Client: Which surface of the target does this minibinder cover?

Consultant: It covers a patch of helices, a strand edge and neighbouring loops on ribosomal protein L7Ae from Bacillota, where nonpolar side chains lie among lysines. All the structures and binding outcomes we discuss are computed, not measured.

Client: Here is the target: MDSKEKLLGTLGLCQRAGKLKSGEFAVLEAIRKKTAIMVIVSNDASDNTKKEFSDKCSYYKVPIYFYGTMDELGHAIGKDVRTSLAITDAGFAKTLIKNLLSEKSTEEM

And the 65-residue starting binder: SENVVEELSVEEVKKGELLRKVEQDDITVYTYAVKDKKGNNRWAMIFLDDEGPIVVALNLMAVAQ

This is the structural model for those sequences.
Amino acid sequence: MDSKEKLLGTLGLCQRAGKLKSGEFAVLEAIRKKTAIMVIVSNDASDNTKKEFSDKCSYYKVPIYFYGTMDELGHAIGKDVRTSLAITDAGFAKTLIKNLLSEKSTEEM
Amino acid sequence: SENVVEELSVEEVKKGELLRKVEQDDITVYTYAVKDKKGNNRWAMIFLDDEGPIVVALNLMAVAQ
Repeated sequence: MDSKEKLLGTLGLCQRAGKLKSGEFAVLEAIRKKTAIMVIVSNDASDNTKKEFSDKCSYYKVPIYFYGTMDELGHAIGKDVRTSLAITDAGFAKTLIKNLLSEKSTEEM
Repeated sequence: SENVVEELSVEEVKKGELLRKVEQDDITVYTYAVKDKKGNNRWAMIFLDDEGPIVVALNLMAVAQ
């Protein structure tokens, strides 16, 4: 299973465990309330969407990462397209970060 | 706006400013403002649990700065 499949699979597990928020309103709420440990935004989100989430994450001190497409993120959690996800569990966040590090190392090789 | 994900040492990250600390279950998550090797402002996370620390560099800082 490659690094991308591992990361997307972890998102699915996180969703099934009730530890993930998706959709603009729910993710912005999780950022504002600081229940989000980290936020993932799709690379193909609009510039306005990326700026909105980047500004909010910066203000509330929530790390943000850009990853995948809105189709991939939505499919990973069993839903339609999703531009943004908030991870509310530290354990899942750690696993996702490990997947991101593994993918980065592979791309550099 | 591109991700920059790299591994930094805990010692390097702790030289920065602590922005946020979250304790959840048996994991503590720290977020620091740091300088990367090129002098750019970044954010780094440390996940600390019974398996030891995992340090992640760093992306929001390129977007937020």

What does L60E do, in a binder loop?

Consultant: Predicted binding is essentially unchanged. Neither leucine nor glutamate keeps steady contact with the target, which probably explains why the charge is tolerated. The starting design remains the running best.

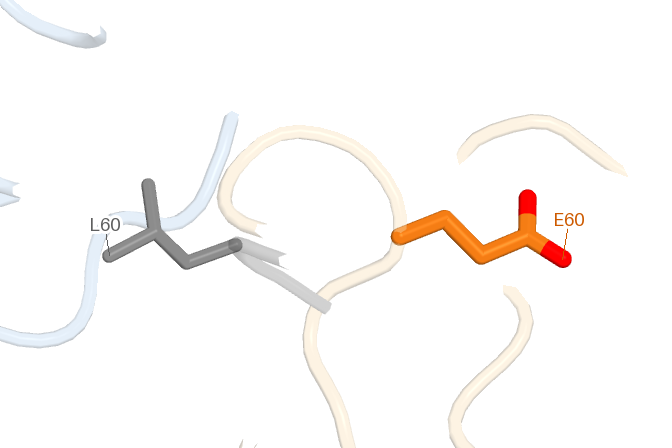
L60E, with the old binder laid onto the new pose, the old side chain gray and the new orange; target residues, blue in other close-ups, are too distant to draw. Only one of the repeated predictions is pictured each time, with dashes for its possible hydrogen bonds; the text counts only contacts that most of the models share.

Client: What about Q24W+W43Y, on strands 2 and 4?

Consultant: That variant is a far poorer predicted binder. Binder Q24 hydrogen-bonds to the backbone of target T88 and A90, whereas tryptophan bonds to target D89. At position 43, tyrosine keeps target K61, V62 and P63, loses S58 and bonds to the backbone of C57. Either substitution, or both, could be responsible.

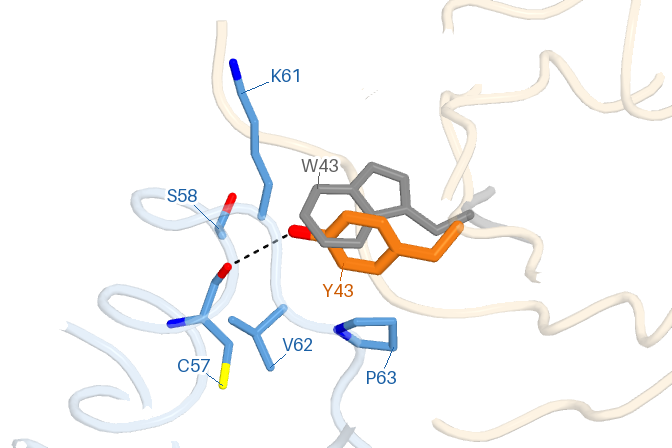
W43Y beside target C57, S58, K61, V62 and P63.

Client: And E7T, on strand 1?

Consultant: It is expected to make little difference. The glutamate only grazes target L101, and threonine has no lasting contact, so little seems to be at stake.

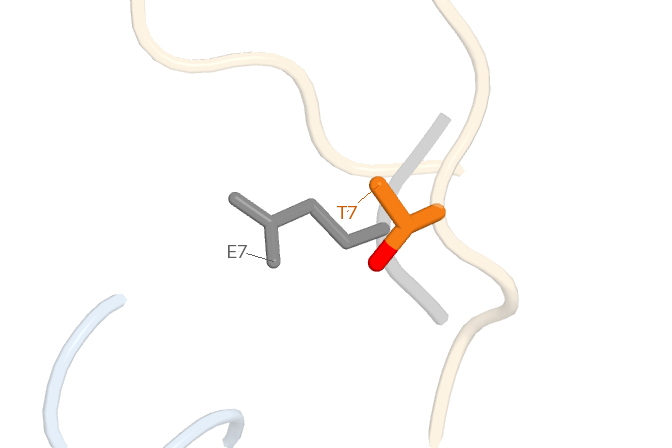
E7T, with no target residue near enough to draw.

Client: How does N3K+V22I fare?

Consultant: Predicted binding stays about level. In the opening loop, lysine gives up the asparagine's contacts with target Y65 and F66, including a hydrogen bond to the backbone. On strand 2, isoleucine meets target I37 as valine does, while binder R20 rearranges its contacts. The changes may be minor or may offset each other.

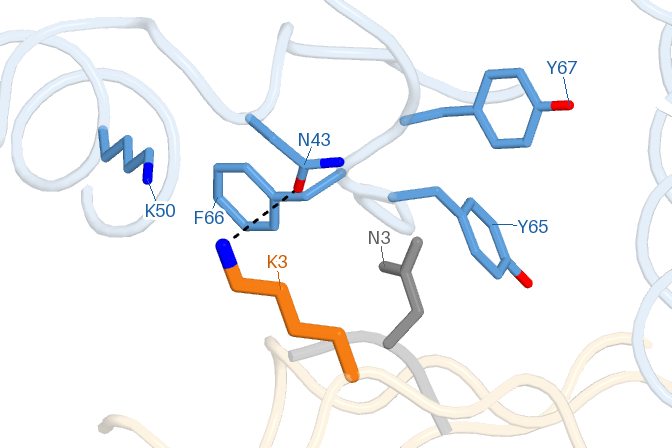
N3K with target N43, K50, Y65, F66 and Y67.

Client: What happens with F47E, on strand 4?

Consultant: It is expected to reduce affinity sharply. The phenylalanine lies against A93, K94 and I97 on a target helix, while glutamate touches only A90 and K94. A negative charge near that lysine apparently cannot replace a broad nonpolar ring.

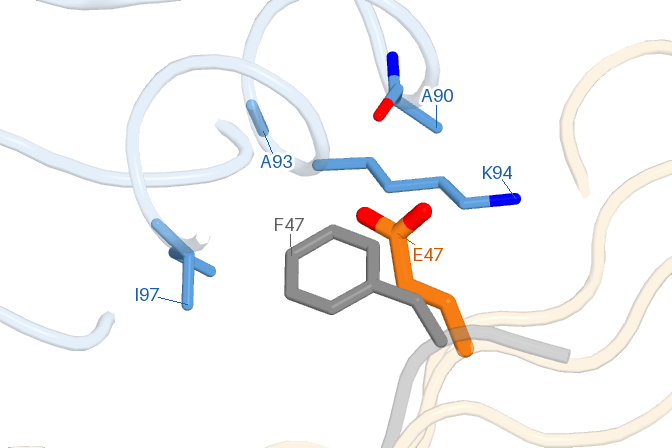
F47E beside target A90, A93, K94 and I97.

Client: And the opposite charge, F47K?

Consultant: Predicted binding is again greatly reduced. This variant cannot be placed reliably on the target, so its contacts are unknown. Since both charges fare badly, losing the ring's fit against the helix is a plausible shared cause.

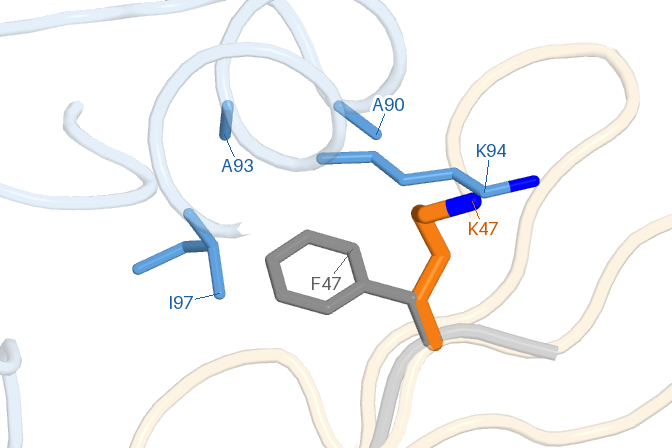
F47K laid onto the earlier design's pose, with target A90, A93, K94 and I97.

Client: What does I54D do, on strand 5?

Consultant: It leaves predicted affinity roughly where it is. Isoleucine rests against target K94 and K98, and aspartate holds on to neither, despite its complementary charge. Contact with those flexible lysines may be worth little at this position.

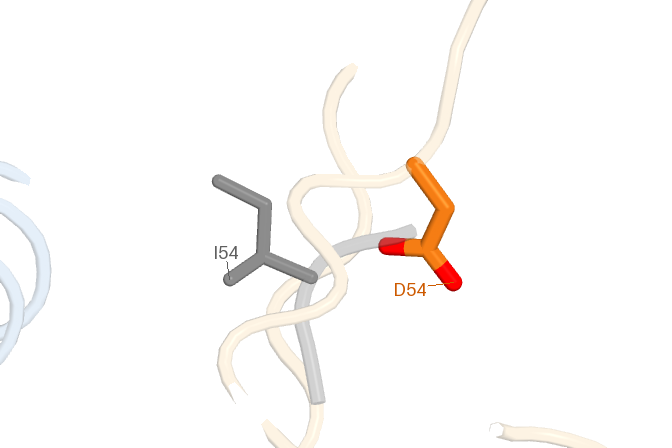
I54D, with the old binder laid onto the new pose and no target residue in range.

Client: How about I27V, on strand 3?

Consultant: No real change in binding is predicted. The shorter valine still reaches target A90, which binder V29 now touches too, so the extra carbon looks dispensable.

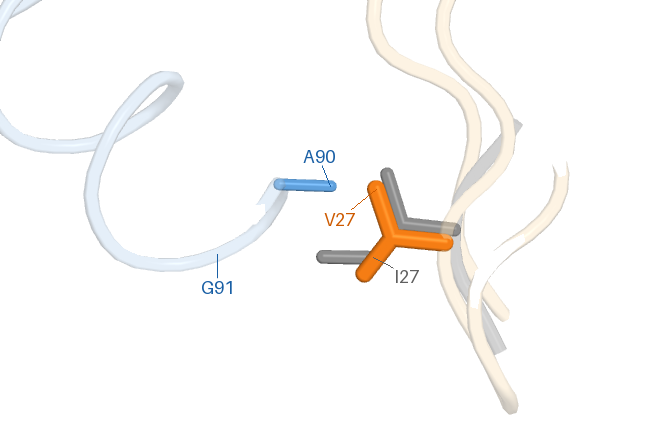
I27V beside target A90 and G91.

Client: What about Q24Y alone?

Consultant: This is expected to hurt. Tyrosine lies against target I37 and A90 but lacks glutamine's hydrogen bonds to the target backbone, and binder V22 and V29 both lose touch with I37. A bulky ring may disturb this corner, which would also fit the variant containing Q24W.

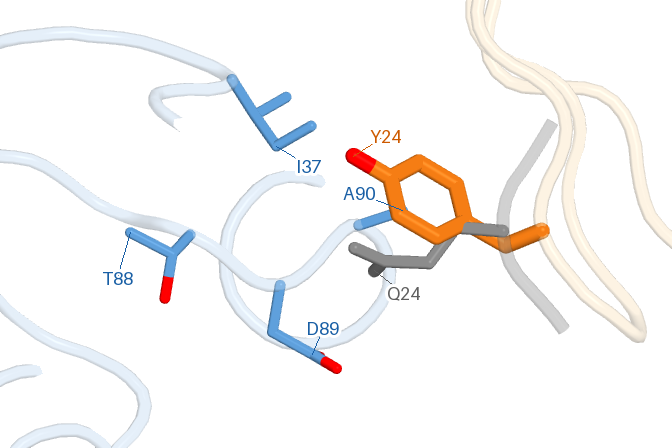
Q24Y with target I37, T88, D89 and A90.

Client: And E51H, in a loop?

Consultant: Predicted binding is about the same. The glutamate's salt bridge to target K94 disappears, and histidine finds no steady partner. Binder D49 also pairs with that lysine, which may cushion the loss.

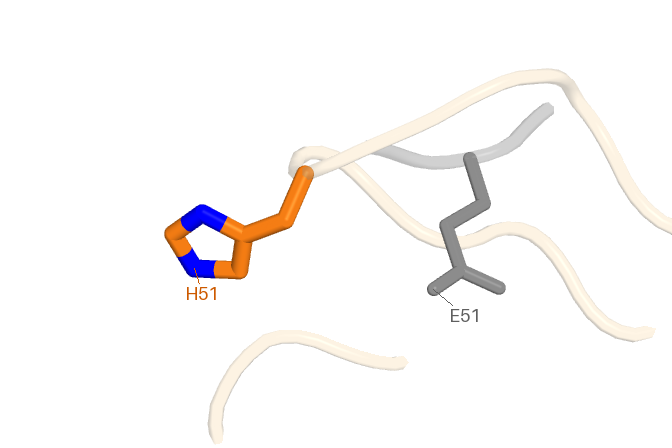
E51H, with the old binder laid onto the new pose and no target residue close enough to show.

Client: What does V5I do, on strand 1?

Consultant: It is expected to enhance affinity, and this variant becomes the running best. Isoleucine keeps valine's contacts with target Y65, L100 and L101, and adds both packing and a backbone hydrogen bond with target K104. One more carbon seems to fill this largely nonpolar patch better. V5I is carried forward.

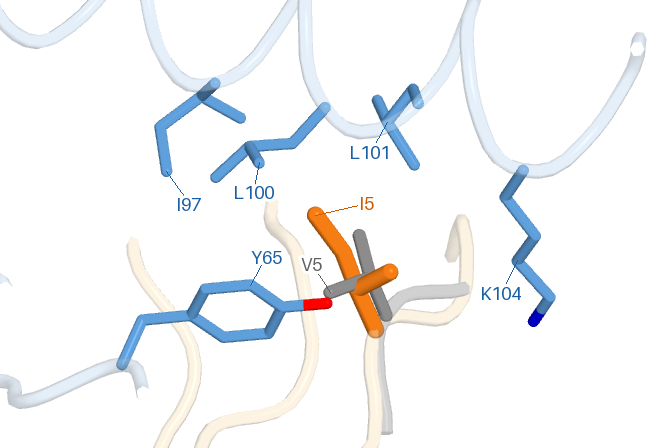
V5I among target Y65, I97, L100, L101 and K104.

Client: On that background, what about F47S?

Consultant: It is a much poorer predicted binder. Serine retains only target K94, losing A93 and I97. Because serine is uncharged, this suggests that missing nonpolar bulk, rather than charge alone, is the problem at position 47.

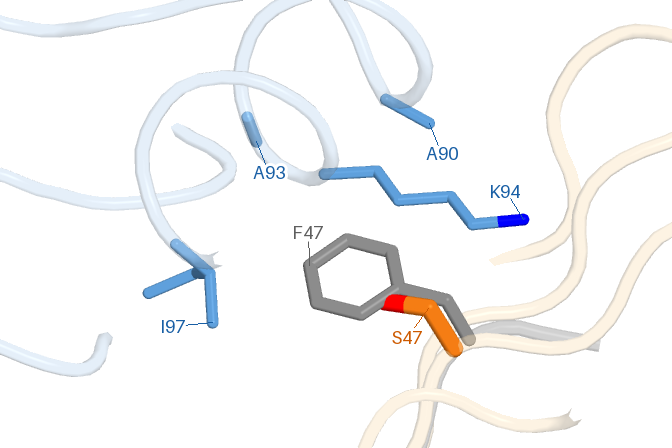
F47S beside target A90, A93, K94 and I97.

Client: How does N3S+V55I compare?

Consultant: It is predicted to bind about as well as the running best. Serine preserves asparagine's contact with target Y65 and its hydrogen bond to the F66 backbone, though not its packing against F66. Binder position 55, on strand 5, has no steady contact either way.

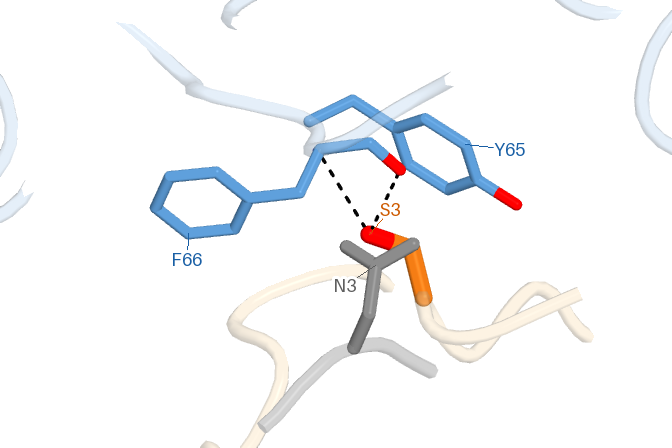
N3S beside target Y65 and F66.

Client: And T31I+W43M?

Consultant: Predicted binding is improved, so both substitutions join V5I in the running best. On strand 3, threonine merely brushes target P63, whereas isoleucine settles against it. Methionine keeps tryptophan's contacts with target S58, K61, V62 and P63, dropping one with C57. Elsewhere, binder R20 gains a hydrogen bond to the target K61 backbone, and binder M61 meets target S54. Two aliphatic side chains may fit well around the nonpolar proline ring, but neither can be credited alone.

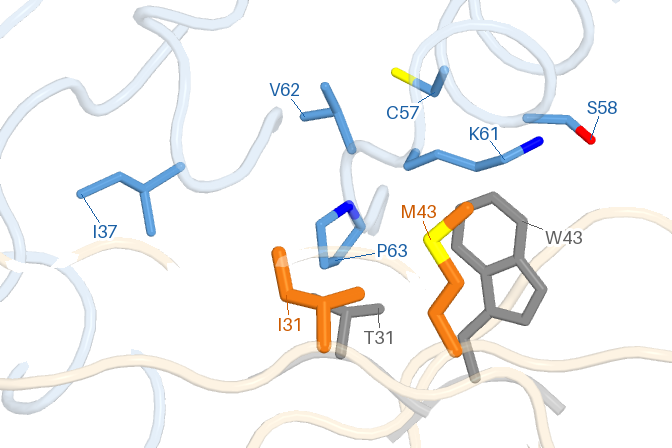
T31I+W43M with target I37, C57, S58, K61, V62 and P63.

Client: What comes of Q24N+A57Q?

Consultant: The pair is expected neither to help nor to hurt appreciably. The shorter asparagine loses glutamine's hydrogen bonds and only skims target D89, A90 and G91, while binder position 57, on strand 5, stays out of steady contact. Those bonds may be dispensable, or new contacts from binder V22, I27 and V29 may compensate.

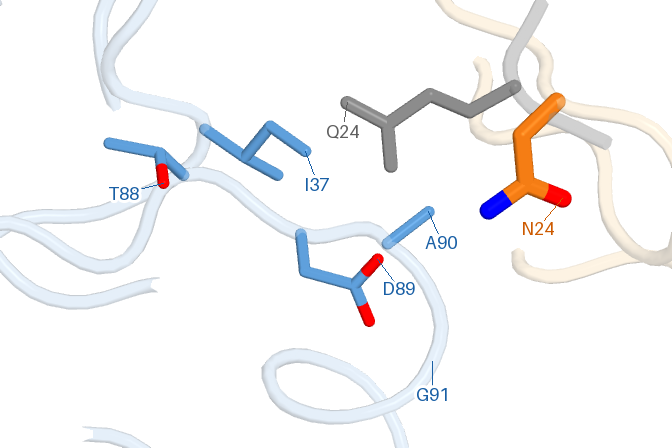
Q24N with target I37, T88, D89, A90 and G91.

Client: What about D49E+V55P?

Consultant: Predicted affinity hardly moves. Glutamate in the loop maintains aspartate's salt bridge to target K94, so either length appears to serve. Proline, like valine, makes no lasting target contact at position 55.

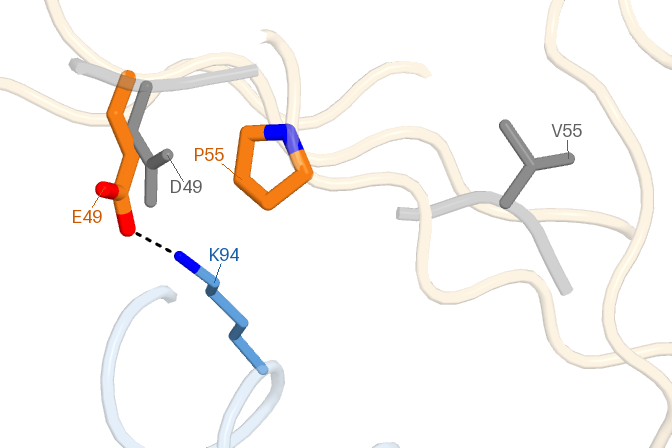
D49E+V55P with target K94.

Client: How does M43W+F47I do?

Consultant: Predicted binding is reduced. Compared with methionine, tryptophan gains target C57 but loses P63. Isoleucine keeps target A93 and K94 but, unlike phenylalanine, misses I97. Both lost contacts are nonpolar and could matter, though their effects cannot be separated.

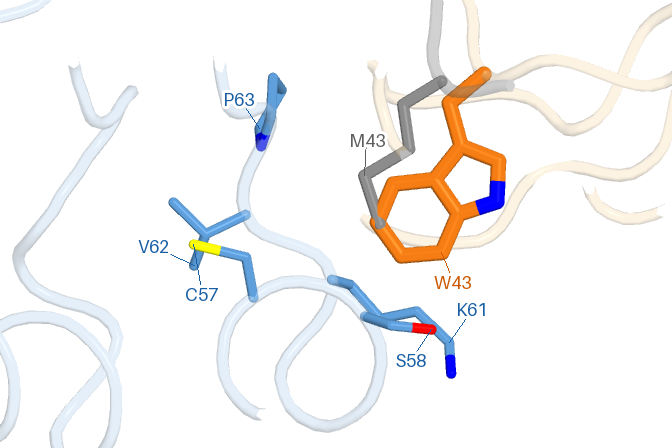
M43W beside target C57, S58, K61, V62 and P63.

Client: And I5F+E6W, both on strand 1?

Consultant: That variant is a poorer predicted binder. Phenylalanine still touches target Y65, L100 and K104, but loses L101 and the backbone hydrogen bond to K104. At position 6, glutamate's glancing contacts with target L101 and K104 give way to nothing steady. The ring at position 5 may be the wrong shape, although E6W could contribute.

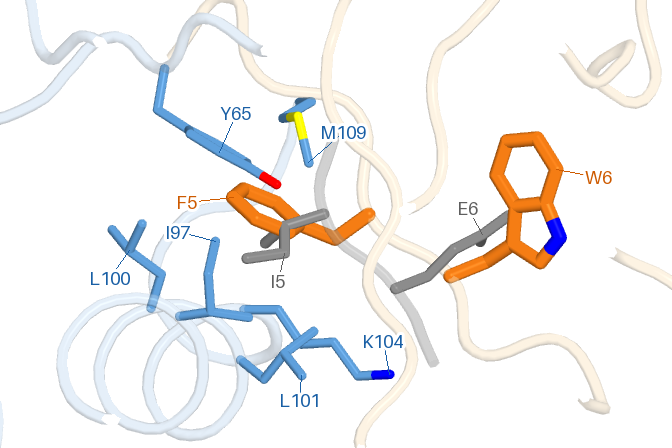
I5F+E6W with target Y65, I97, L100, L101, K104 and M109.

Client: Which design is best overall?

Consultant: It is V5I+T31I+W43M, a better predicted binder than the start, with a confidently modelled interface. Its sequence is: SENVIEELSVEEVKKGELLRKVEQDDITVYIYAVKDKKGNNRMAMIFLDDEGPIVVALNLMAVAQ

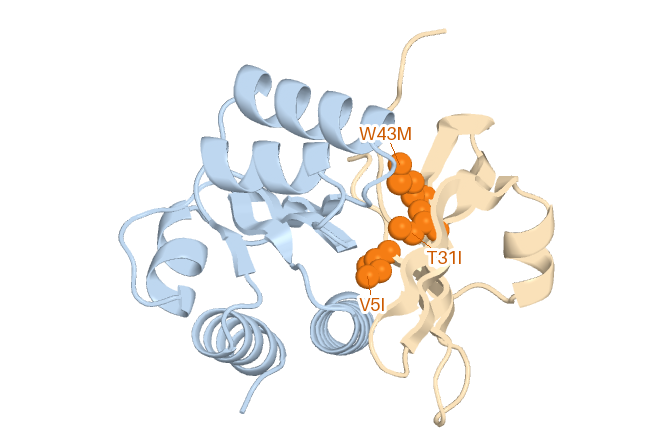
The final complex, with the target pale blue, the binder pale orange and the side chains of V5I+T31I+W43M as orange spheres.

Client: So what does this target want from a binder?

Consultant: The predictions favor well-fitted nonpolar side chains at three places. Binder F47 supplies an aromatic ring against target A93, K94 and I97. Binder I5 supplies a branched aliphatic chain against target Y65, L100, L101 and K104. Binder I31 and M43, favored as a pair, cover the area around target P63.

Around these, binder R20 and Q24 hydrogen-bond to the target backbone, and an acidic residue at binder position 49 pairs with target K94, though none of these is shown to be essential. Binder positions 3, 7, 27, 51, 54, 55 and 60 are among those that tolerate the substitutions tried.

The predictions argue most strongly against charged or small polar residues at binder position 47. They also disfavor aromatic bulk at 24 and, less certainly, at 5.